The binder, a nanobody, covers a surface of a bacterial carbonic anhydrase/acetyltransferase where hydrophobic loop and strand residues lie beside a pair of arginines and an acidic helix.

Target sequence: MENYYRVQIEPETRIAPNATVVGDVRLGKDVTVLFNATLRSEHGSRIVVGDRANVQENCCVHLNFGCTCTVGEGTIVGHGAILHGCTVGDNTLIGMGAIVMDDAVIGNNCMLAAGALIPRGMEVPDGMLAVGSPAKIRRPLTADEIEHIRVDAADYVMTGKELAENGIIYTGSNLPTDLMTIAIR

Starting nanobody: EVQLVESGGGLVQPGGSLRLSCAASGFTFSDFAMSWVRQAPGKGLEWIGEIDTKGTTNYNPSLKSLVTISRDNSKNTLYLQMNSLRAEDTATYYCTADQIDLEIGAIQEEYWGQGTTVTVSS

Folding the sequences together gives this model.
């Protein structure tokens, strides 16, 4: 029998009340999981979200049995993105509605443009912009663009703190234990 | 009516040098990052390099020693200096301008020139 009550969070983790987080899901410090996002692992699989990352509204993070899906520190997962069995590095912007398929490897300091489809096993080297469906590597990001991603990720940490302080989303310190959809027990 | 017009292409001998120009109009040139991209016959697009609004350049590592990108905001002109040209550098060379909206992760504005052809041949 699969135990879906394996979510691991920090006191500073922030989770919207209507998010769904089940299975072996590990959320780091200052992670923000926003409204209606779904992170689901099962059957020996694992999802790891690094410190200061955000998983924005309506995102779906899932994967095949026995695999790991990783989101690096300070990475922005834009509205409605789908991450399926992939590895995403640090300080990366996953544009809204992008789809990242199994075994894809996205480096550090990358951007996937809105609506991009990253095919199975595609590699996006550090510092690159990928665009389209199927995606192609377009150019490197400039130093200013990379810094802007870092600033935006920090801004999402601040927004998450504000939402929690106003009682709009939970923290790891005040998350109710009786929620059916956030399976920390 | 945004326009990017490349010029300076033509026939050059192996080992030679060539400077391409890209004249821009219809937008505020100094607000855009600019790039050079090339396409050899029968091949895909290859990014050459870029220059941001502050003049900082970044190059394709495989071409870094052969190219220099500069811009003159007073003339709304982007330049590509190419040295030690080889037969494999034969291509159509395009200038591009783009702006990224990092809030939504999208290319907000993107403009392309029509290209100028460089042929490296004896």
């Amino acid at each position: 029998m699969e135990n879906y009550y394996r979510v691991q969070i920090e006191p500073e983790t922030r989770i919207a009340p209507n998010a769904t987080v089940v299975g072996d899901v590990r959320l780091g410090k200052d992670v923000t999981v926003l409204f209606n996002a779904t992170l689901r692992s099962e059957h020996g699989s694992r999802i790891v979200v690094g410190d200061r990352a955000n998983v924005q509204e309506n995102c779906c993070v899932h994967l095949n049995f026995g695999c790991t899906c990783t989101v690096g520190e300070g990475t922005i997962v834009g509205h409605g993105a789908i991450l399926h069995g992939c590895t995403v590095g640090d300080n990366t912007l996953i544009g809204m509605g992008a789809i990242v398929m199994d075994d894809a490897v996205i480096g550090n300091n990358c951007m996937l443009a809105a609506g991009a489809l990253i095919p199975r096993g595609m590699e996006v080297p550090d510092g690159m912009l990928a665009v389209g469906s199927p995606a192609k590597i377009r150019r490197p990001l400039t130093a200013d663009e990379i810094e802007h991603i870092r600033v935006d990720a920090a801004d999402y940490v601040m927004t998450g703190k504000e939402l929690a302080e106003n009682g709009i989303i939970y923290t790891g310190s005040n998350l109710p234990t009786d929620l059916m959809t956030i399976a920390i027990r | 009516e945004v326009q990017l017009v490349e010029s300076g292409g033509g026939l050059v001998q192996p080992g030679g040098s060539l400077r391409l120009s890209c004249a821009a109009s219809g937008f505020t040139f100094s607000d855009f990052a600019m790039s050079w991209v090339r396409q050899a016959p029968g091949k895909g697009l290859e990014w050459i390099g870029e220059i941001d609004t502050k003049g900082t350049t970044n190059y394709n590592p495989s071409l870094k020693s052969l190219v220099t990108i500069s811009r003159d905001n007073s003339k709304n002109t982007l330049y590509l200096q190419m040295n030690s040209l080889r037969a494999e550098d034969t291509a159509t060379y395009y200038c591009t301008a783009d702006q990224i909206d990092l809030e939504i992760g999208a290319i907000q504005e993107e403009y392309w020139g029509q290209g100028t052809t460089v042929t490296v041949s004896s």

All structures and effects on binding are computed estimates rather than measurements. Numbering is sequential along each chain, without an antibody scheme. The starting design, which is the current lead at the outset, makes most of its contacts through CDR3, with others from CDR2 and the framework.

## Round 1: Positions 96 and 105

With p.Thr96Gln/p.Gly105Ile, the binder is predicted to bind less avidly than the current lead. In the lead's CDR3, Thr96 grazes target Arg138, and Gly105 forms a backbone-to-backbone hydrogen bond with target Ala114. The variant has no reliable pose. A branched side chain may hinder that close backbone approach, but the two effects cannot be separated.

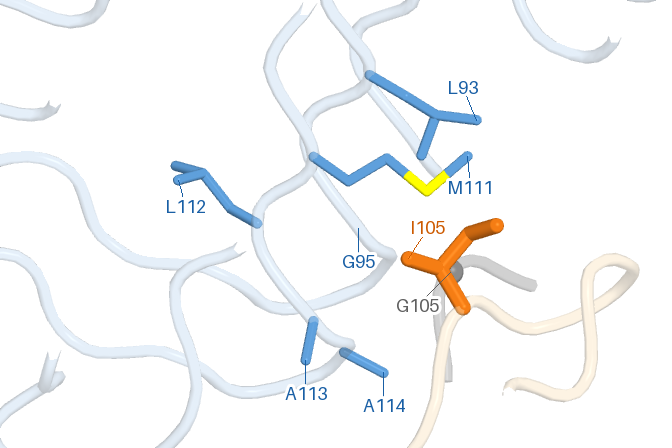
Substitution p.Gly105Ile near target Leu93, Met111 and Ala114, with the old side chain gray, the new one orange and target residues blue. These views use one predicted model apiece and draw its polar contacts as dashes; some don't hold up in repeat predictions, and the text doesn't count them.

## Round 2: Positions 100 and 105

The p.Ile100His/p.Gly105Met binder is modelled to bind more weakly than the current lead. Ile100 in CDR3 originally rests against target Met111 and Leu129, a hydrophobic pair that probably suits polar histidine less well. However, Gly105 changes too, and the variant cannot be placed with confidence.

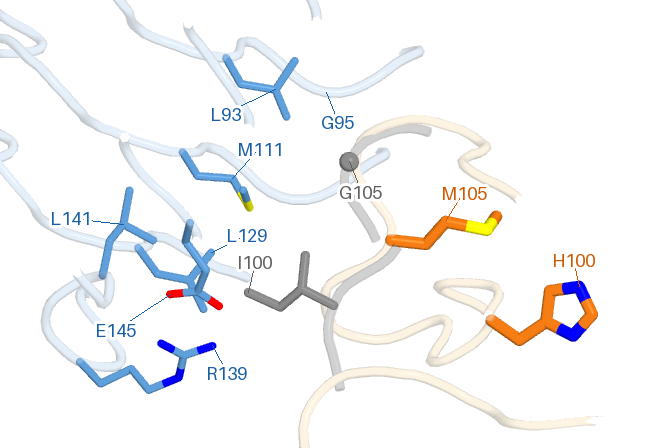
Substitutions p.Ile100His/p.Gly105Met with target Leu93, Met111 and Leu129.

## Round 3: Position 54

The p.Lys54Tyr variant's predicted affinity sinks below that of the current lead. Lys54 in CDR2 forms a salt bridge with Asp144 on the target helix. Tyrosine removes the charge and adds a bulky ring; without a dependable pose, it is unclear which matters more.

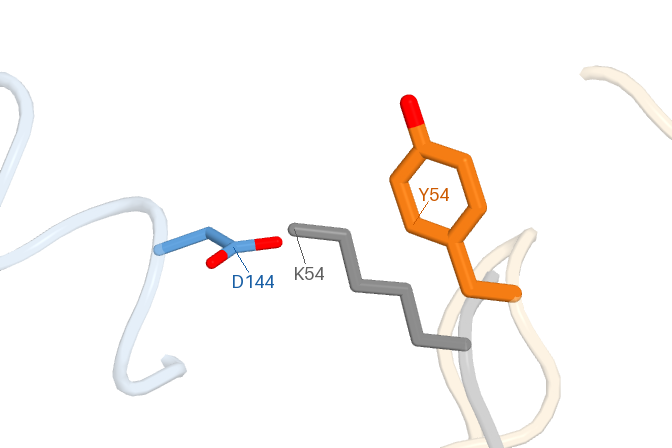
Substitution p.Lys54Tyr beside target Asp144.

## Round 4: Positions 52 and 104

Introducing p.Asp52Arg/p.Ile104Asn is expected to lower affinity. Binder Asp52 in CDR2 sits near the like-charged target Asp144, so arginine looks complementary, whereas asparagine replaces the hydrophobic CDR3 side chain lying against target Met96. Lost packing may outweigh any electrostatic benefit, although neither substitution is isolated and the new contacts are uncertain.

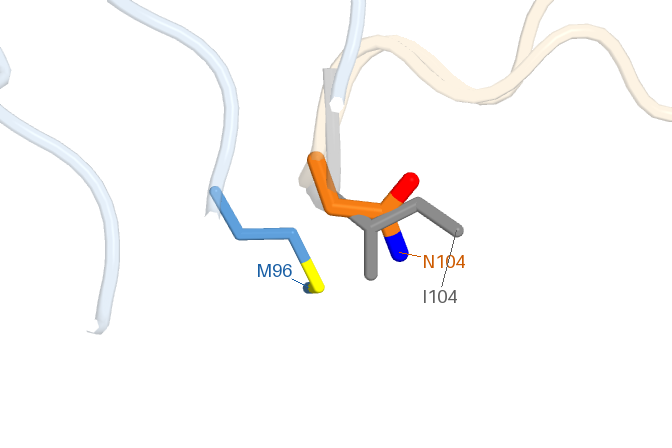
Substitution p.Ile104Asn beside target Met96.

## Round 5: Positions 104 and 106

Variant p.Ile104Val/p.Ala106Phe gives a predicted loss of affinity. In the current lead, Ile104 meets target Met96, and Ala106 only brushes target Met111 and Ala114. Valine may reach less far, or phenylalanine may crowd the loop, but no trustworthy pose distinguishes these possibilities.

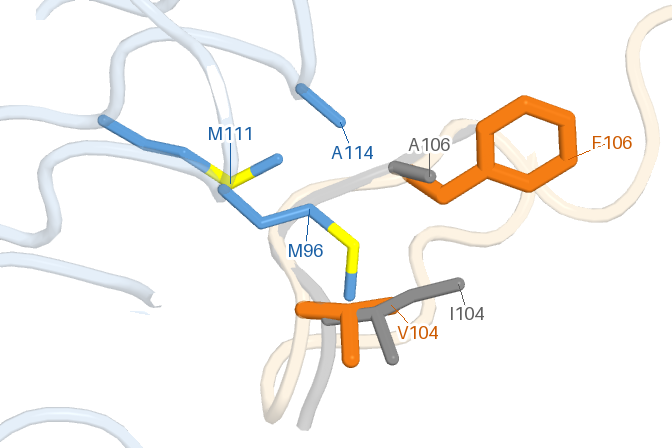
Substitutions p.Ile104Val/p.Ala106Phe with target Met96, Met111 and Ala114.

## Round 6: Position 105

In the prediction, p.Gly105Leu appears to compromise binding. This substitution alone leaves the complex without a well-defined arrangement. Glycine has no side chain and allows unusual backbone angles, and either property could enable its hydrogen bond to target Ala114.

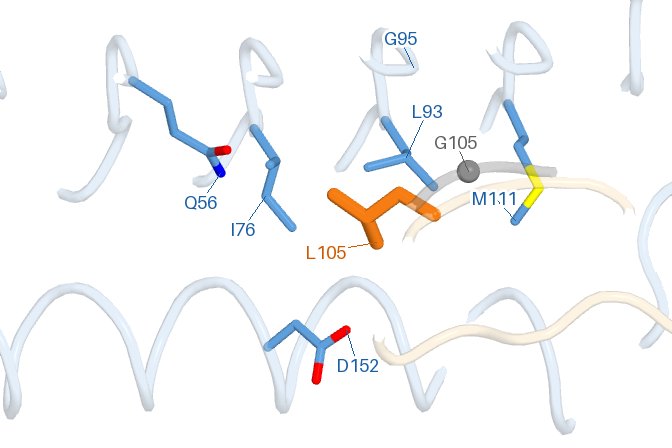
Substitution p.Gly105Leu among target Ile76, Leu93, Gly95 and Met111.

## Round 7: Positions 105 and 107

With p.Gly105Leu/p.Ile107Glu, the modelled binder may well bind less avidly than the current lead. Ile107 in CDR3 normally contacts target Val131, an unpromising partner for a carboxylate. The pose is unresolved, and because the leucine is already unfavorable alone, the glutamate's contribution is unknown.

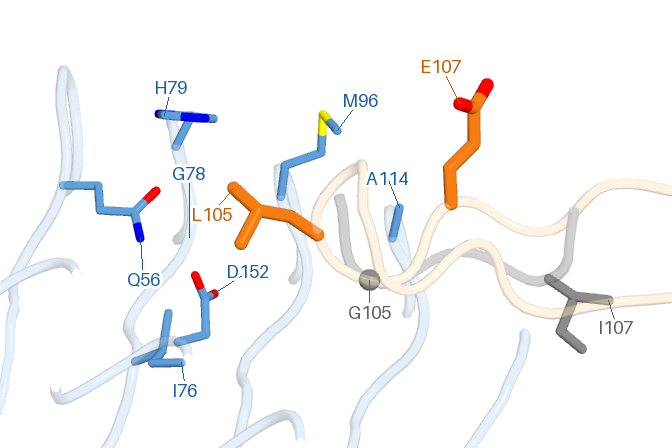
Substitutions p.Gly105Leu/p.Ile107Glu with target His79, Met96 and Ala114.

## Round 8: Position 105

The p.Gly105Met binder is computed to bind more weakly than the current lead. Methionine is unbranched and flexible, yet it also yields no credible pose. Side-chain flexibility apparently cannot replace glycine's close fit against target Ala114.

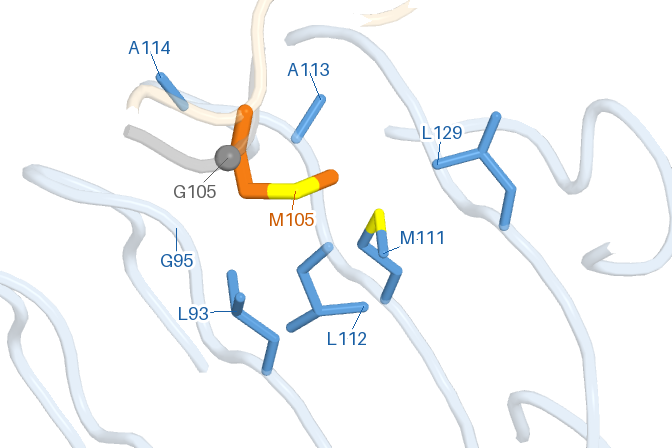
Substitution p.Gly105Met near target Leu93, Met111 and Ala114.

## Round 9: Position 100

The p.Ile100Asp variant's predicted affinity falls below that of the current lead. Aspartate puts a short, charged group where isoleucine covers target Met111 and Leu129. Its placement is uncertain, but lost hydrophobic contact and the cost of burying a charge are plausible causes.

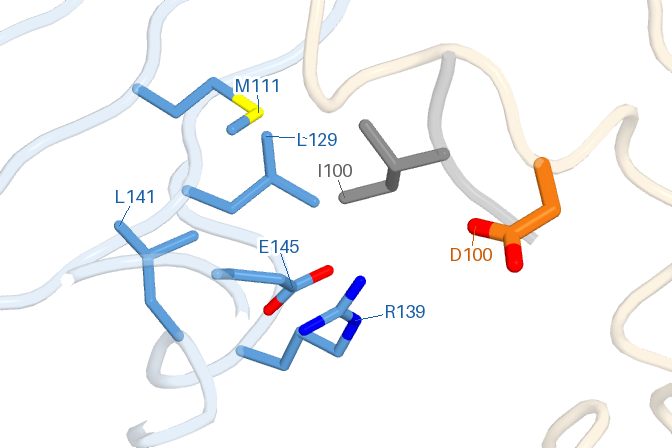
Substitution p.Ile100Asp with target Met111, Leu129, Arg139 and Glu145.

## Round 10: Positions 35 and 54

Introducing p.Ser35Met/p.Lys54Asn is expected to leave affinity about intact. In CDR1, Met35 packs against target Arg139, which serine scarcely reaches, while Asn54 gives up the salt bridge to target Asp144 and finds no stable partner. The new packing may offset that loss, or the bridge may matter little and the round 3 result reflect tyrosine's bulk. Neither substitution is carried forward.

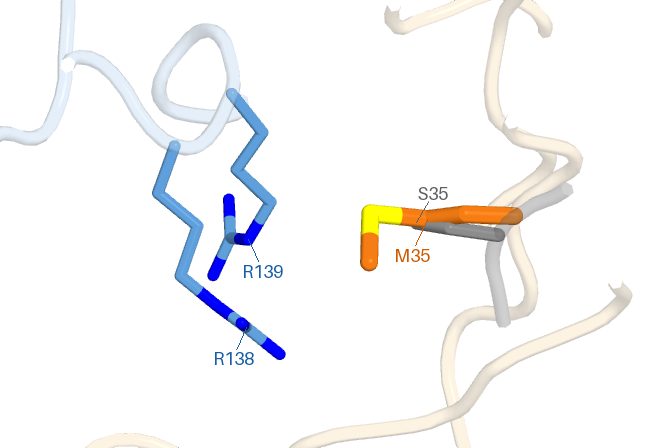
Substitution p.Ser35Met beside target Arg138 and Arg139.

## Round 11: Position 105

Variant p.Gly105Asp gives a predicted loss of affinity. No convincing pose replaces the one in which glycine bonds to target Ala114. Aspartate adds both volume and charge near the target's hydrophobic loops, though the results with uncharged residues suggest that charge is not the whole explanation.

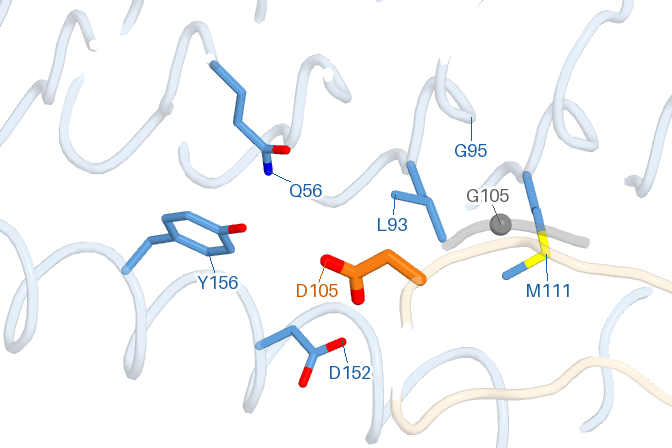
Substitution p.Gly105Asp among target Leu93, Met111, Asp152 and Tyr156.

## Round 12: Position 105

By computation, p.Gly105Val appears to compromise binding. Valine is smaller than leucine but branches next to the backbone, which could obstruct the pairing with target Ala114. The bound geometry is again uncertain, and the starting design remains the current lead.

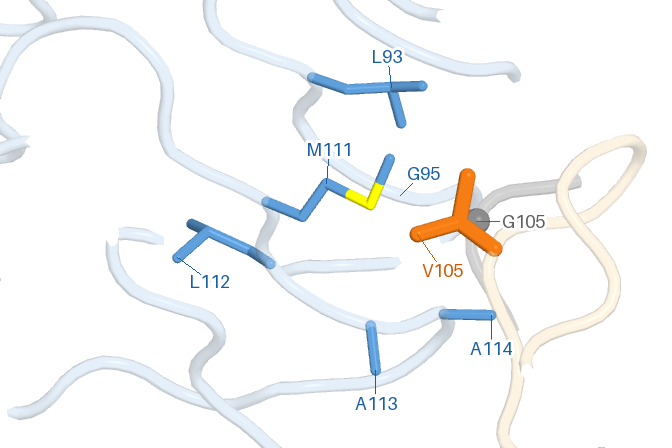
Substitution p.Gly105Val near target Leu93, Gly95 and Ala114.

## Round 13: Positions 102 and 103

With p.Leu102Tyr/p.Glu103Asp, the binder is predicted to bind far more avidly, and it becomes the current lead. In CDR3, Tyr102 keeps leucine's contacts with target Glu145 and His148 and extends along the helix to Ile149. The shorter Asp103 no longer sits close to the like-charged target Asp152 and lightly touches target His79.

Elsewhere, binder Ile104 gains a backbone-to-backbone hydrogen bond with target Met96 and binder Ile107 reaches target Leu129, while binder Glu50 loses its salt bridge to target Arg139. Broader packing, reduced repulsion and a better-seated loop could all contribute, so neither substitution takes sole credit.

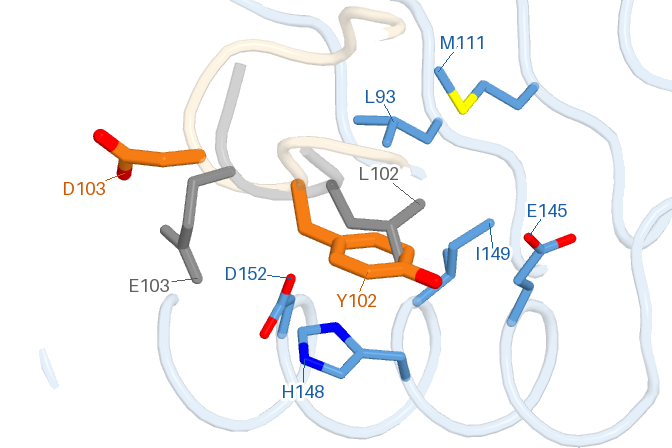
Substitutions p.Leu102Tyr/p.Glu103Asp with target Glu145, His148, Ile149 and Asp152.

## Round 14: Positions 102 and 103

The p.Tyr102Phe/p.Asp103Ala binder is modelled to bind about as strongly as the current lead. Phe102 contacts the same target helix residues as tyrosine, and Ala103 makes no lasting contact. This suggests that neither the hydroxyl nor the carboxylate is essential here. The lead keeps Tyr102 and Asp103.

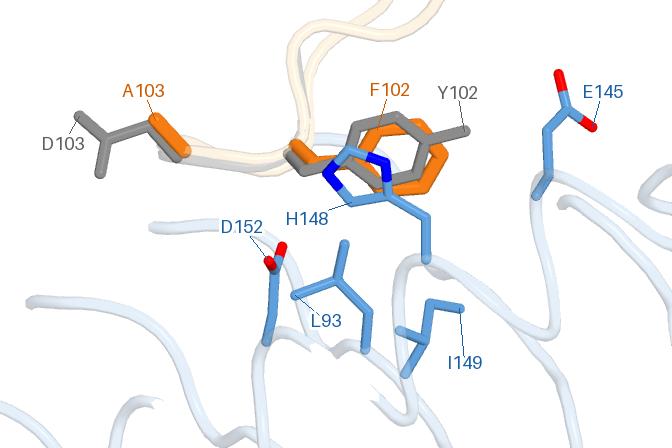
Substitutions p.Tyr102Phe/p.Asp103Ala with target Glu145, His148, Ile149 and Asp152.

## Round 15: Position 50

The p.Glu50Tyr variant's predicted affinity rises above that of the current lead. Glu50 in CDR2, now without its salt bridge, only skims the target from Arg139 to Thr142. Tyrosine lies against target Pro140, Leu141 and Thr142 and hydrogen bonds to the Leu141 backbone, so its ring and hydroxyl probably make better use of this stretch. Binder Asn58 also gains contact with target Pro140, and binder Asp52 is no longer close to target Asp144. The substitution is carried forward.

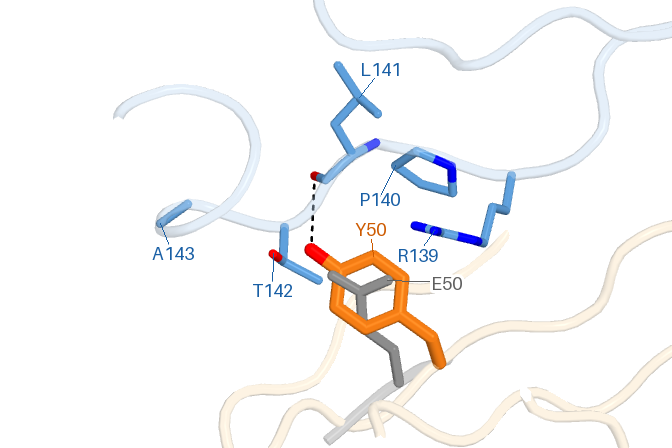
Substitution p.Glu50Tyr beside target Pro140, Leu141 and Thr142.

## Round 16: Positions 33 and 102

Introducing p.Ala33Leu/p.Tyr102Leu is expected to raise affinity, and both substitutions enter the current lead. In CDR1, Ala33 has only marginal contact with target Thr142, whereas Leu33 rests on target Arg139, whose long side chain offers nonpolar surface. The restored Leu102 keeps target Glu145 and His148 but gives up Ile149.

Binder Ile100 picks up packing with target Leu129, and binder Asp103 hydrogen bonds to target His148 while approaching the like-charged Asp152. Binder Tyr50, Asp52 and Asn58 lose packing with target Leu141, Thr142 and Pro140, respectively. These mixed changes do not identify a single cause, but an aromatic residue at 102 appears dispensable.

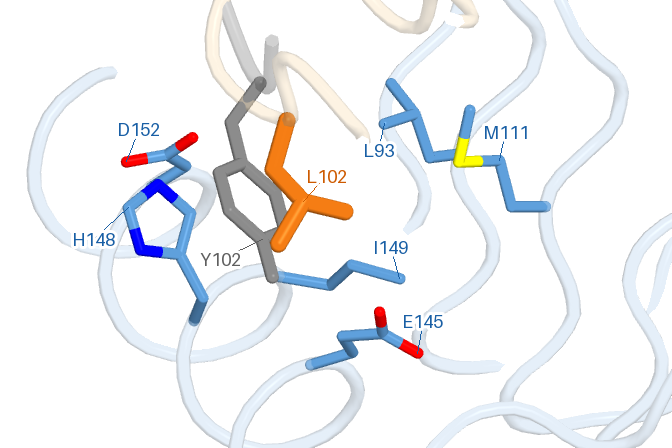
Substitution p.Tyr102Leu near target Glu145, His148 and Ile149.

## Round 17: Position 105

Variant p.Gly105Leu gives a predicted loss of affinity against the current lead. Here the contacts are interpretable: Leu105 packs against target Leu93, but the backbone hydrogen bond to target Ala114 disappears. Binder Asp103 also loses its bond to target His148, and binder Ile104 its packing with target Met96. The added side chain seems to shift the loop, costing more than the new contact returns, and Gly105 is retained.

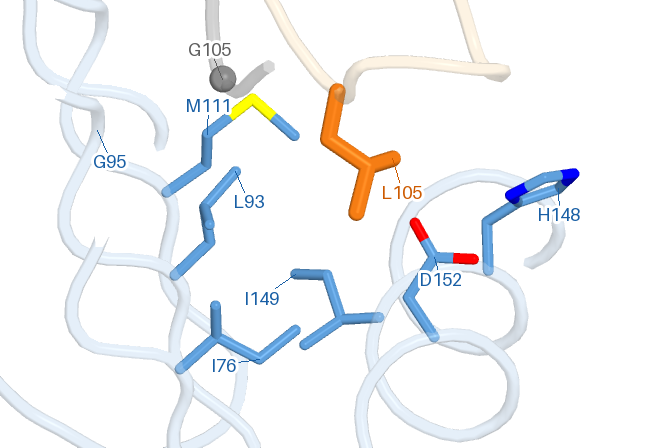
Substitution p.Gly105Leu among target Leu93, Gly95, Met111 and His148.

## Overall design and target preferences

The best design is the round 16 lead, which carries p.Ala33Leu/p.Glu50Tyr/p.Glu103Asp relative to the start. It has a confidently modelled interface and is predicted to bind far better than the starting nanobody.

Final sequence: EVQLVESGGGLVQPGGSLRLSCAASGFTFSDFLMSWVRQAPGKGLEWIGYIDTKGTTNYNPSLKSLVTISRDNSKNTLYLQMNSLRAEDTATYYCTADQIDLDIGAIQEEYWGQGTTVTVSS

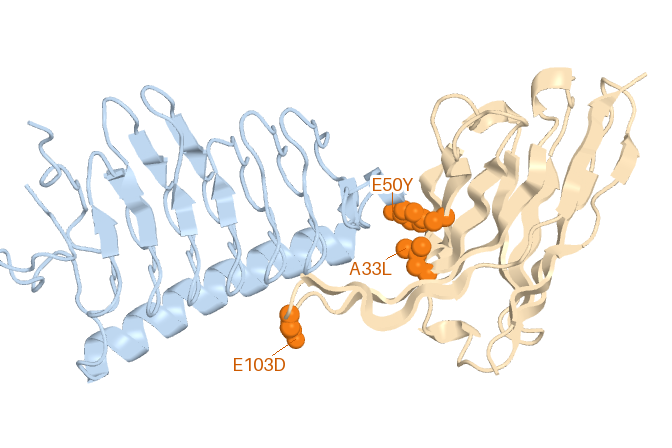
The final complex, with the target pale blue, the binder pale orange and the side chains from p.Ala33Leu/p.Glu50Tyr/p.Glu103Asp as orange spheres.

The predictions favor a CDR3 with glycine at 105, bonded to the backbone of target Ala114, and hydrophobic side chains around it: Ile100 on target Met111 and Leu129, Ile104 on target Met96, and Ile107 on target Val131. The target helix accepts leucine or an aromatic ring at binder position 102. The better designs have a residue shorter than glutamate at 103, although that change is never tested alone.

Around the target's Arg138 and Arg139, binder Asp98 and Glu110 supply salt bridges, Thr96 a hydrogen bond, and Leu33 and framework Trp47 nonpolar packing. Tyrosine is favored over a loosely engaged glutamate at binder position 50, facing target Pro140 to Thr142. Binder Lys54 pairs with target Asp144, though asparagine is tolerated there alongside Met35.

The predictions disfavor aspartate at binder position 100, tyrosine at 54 and, most consistently, every replacement tried for Gly105.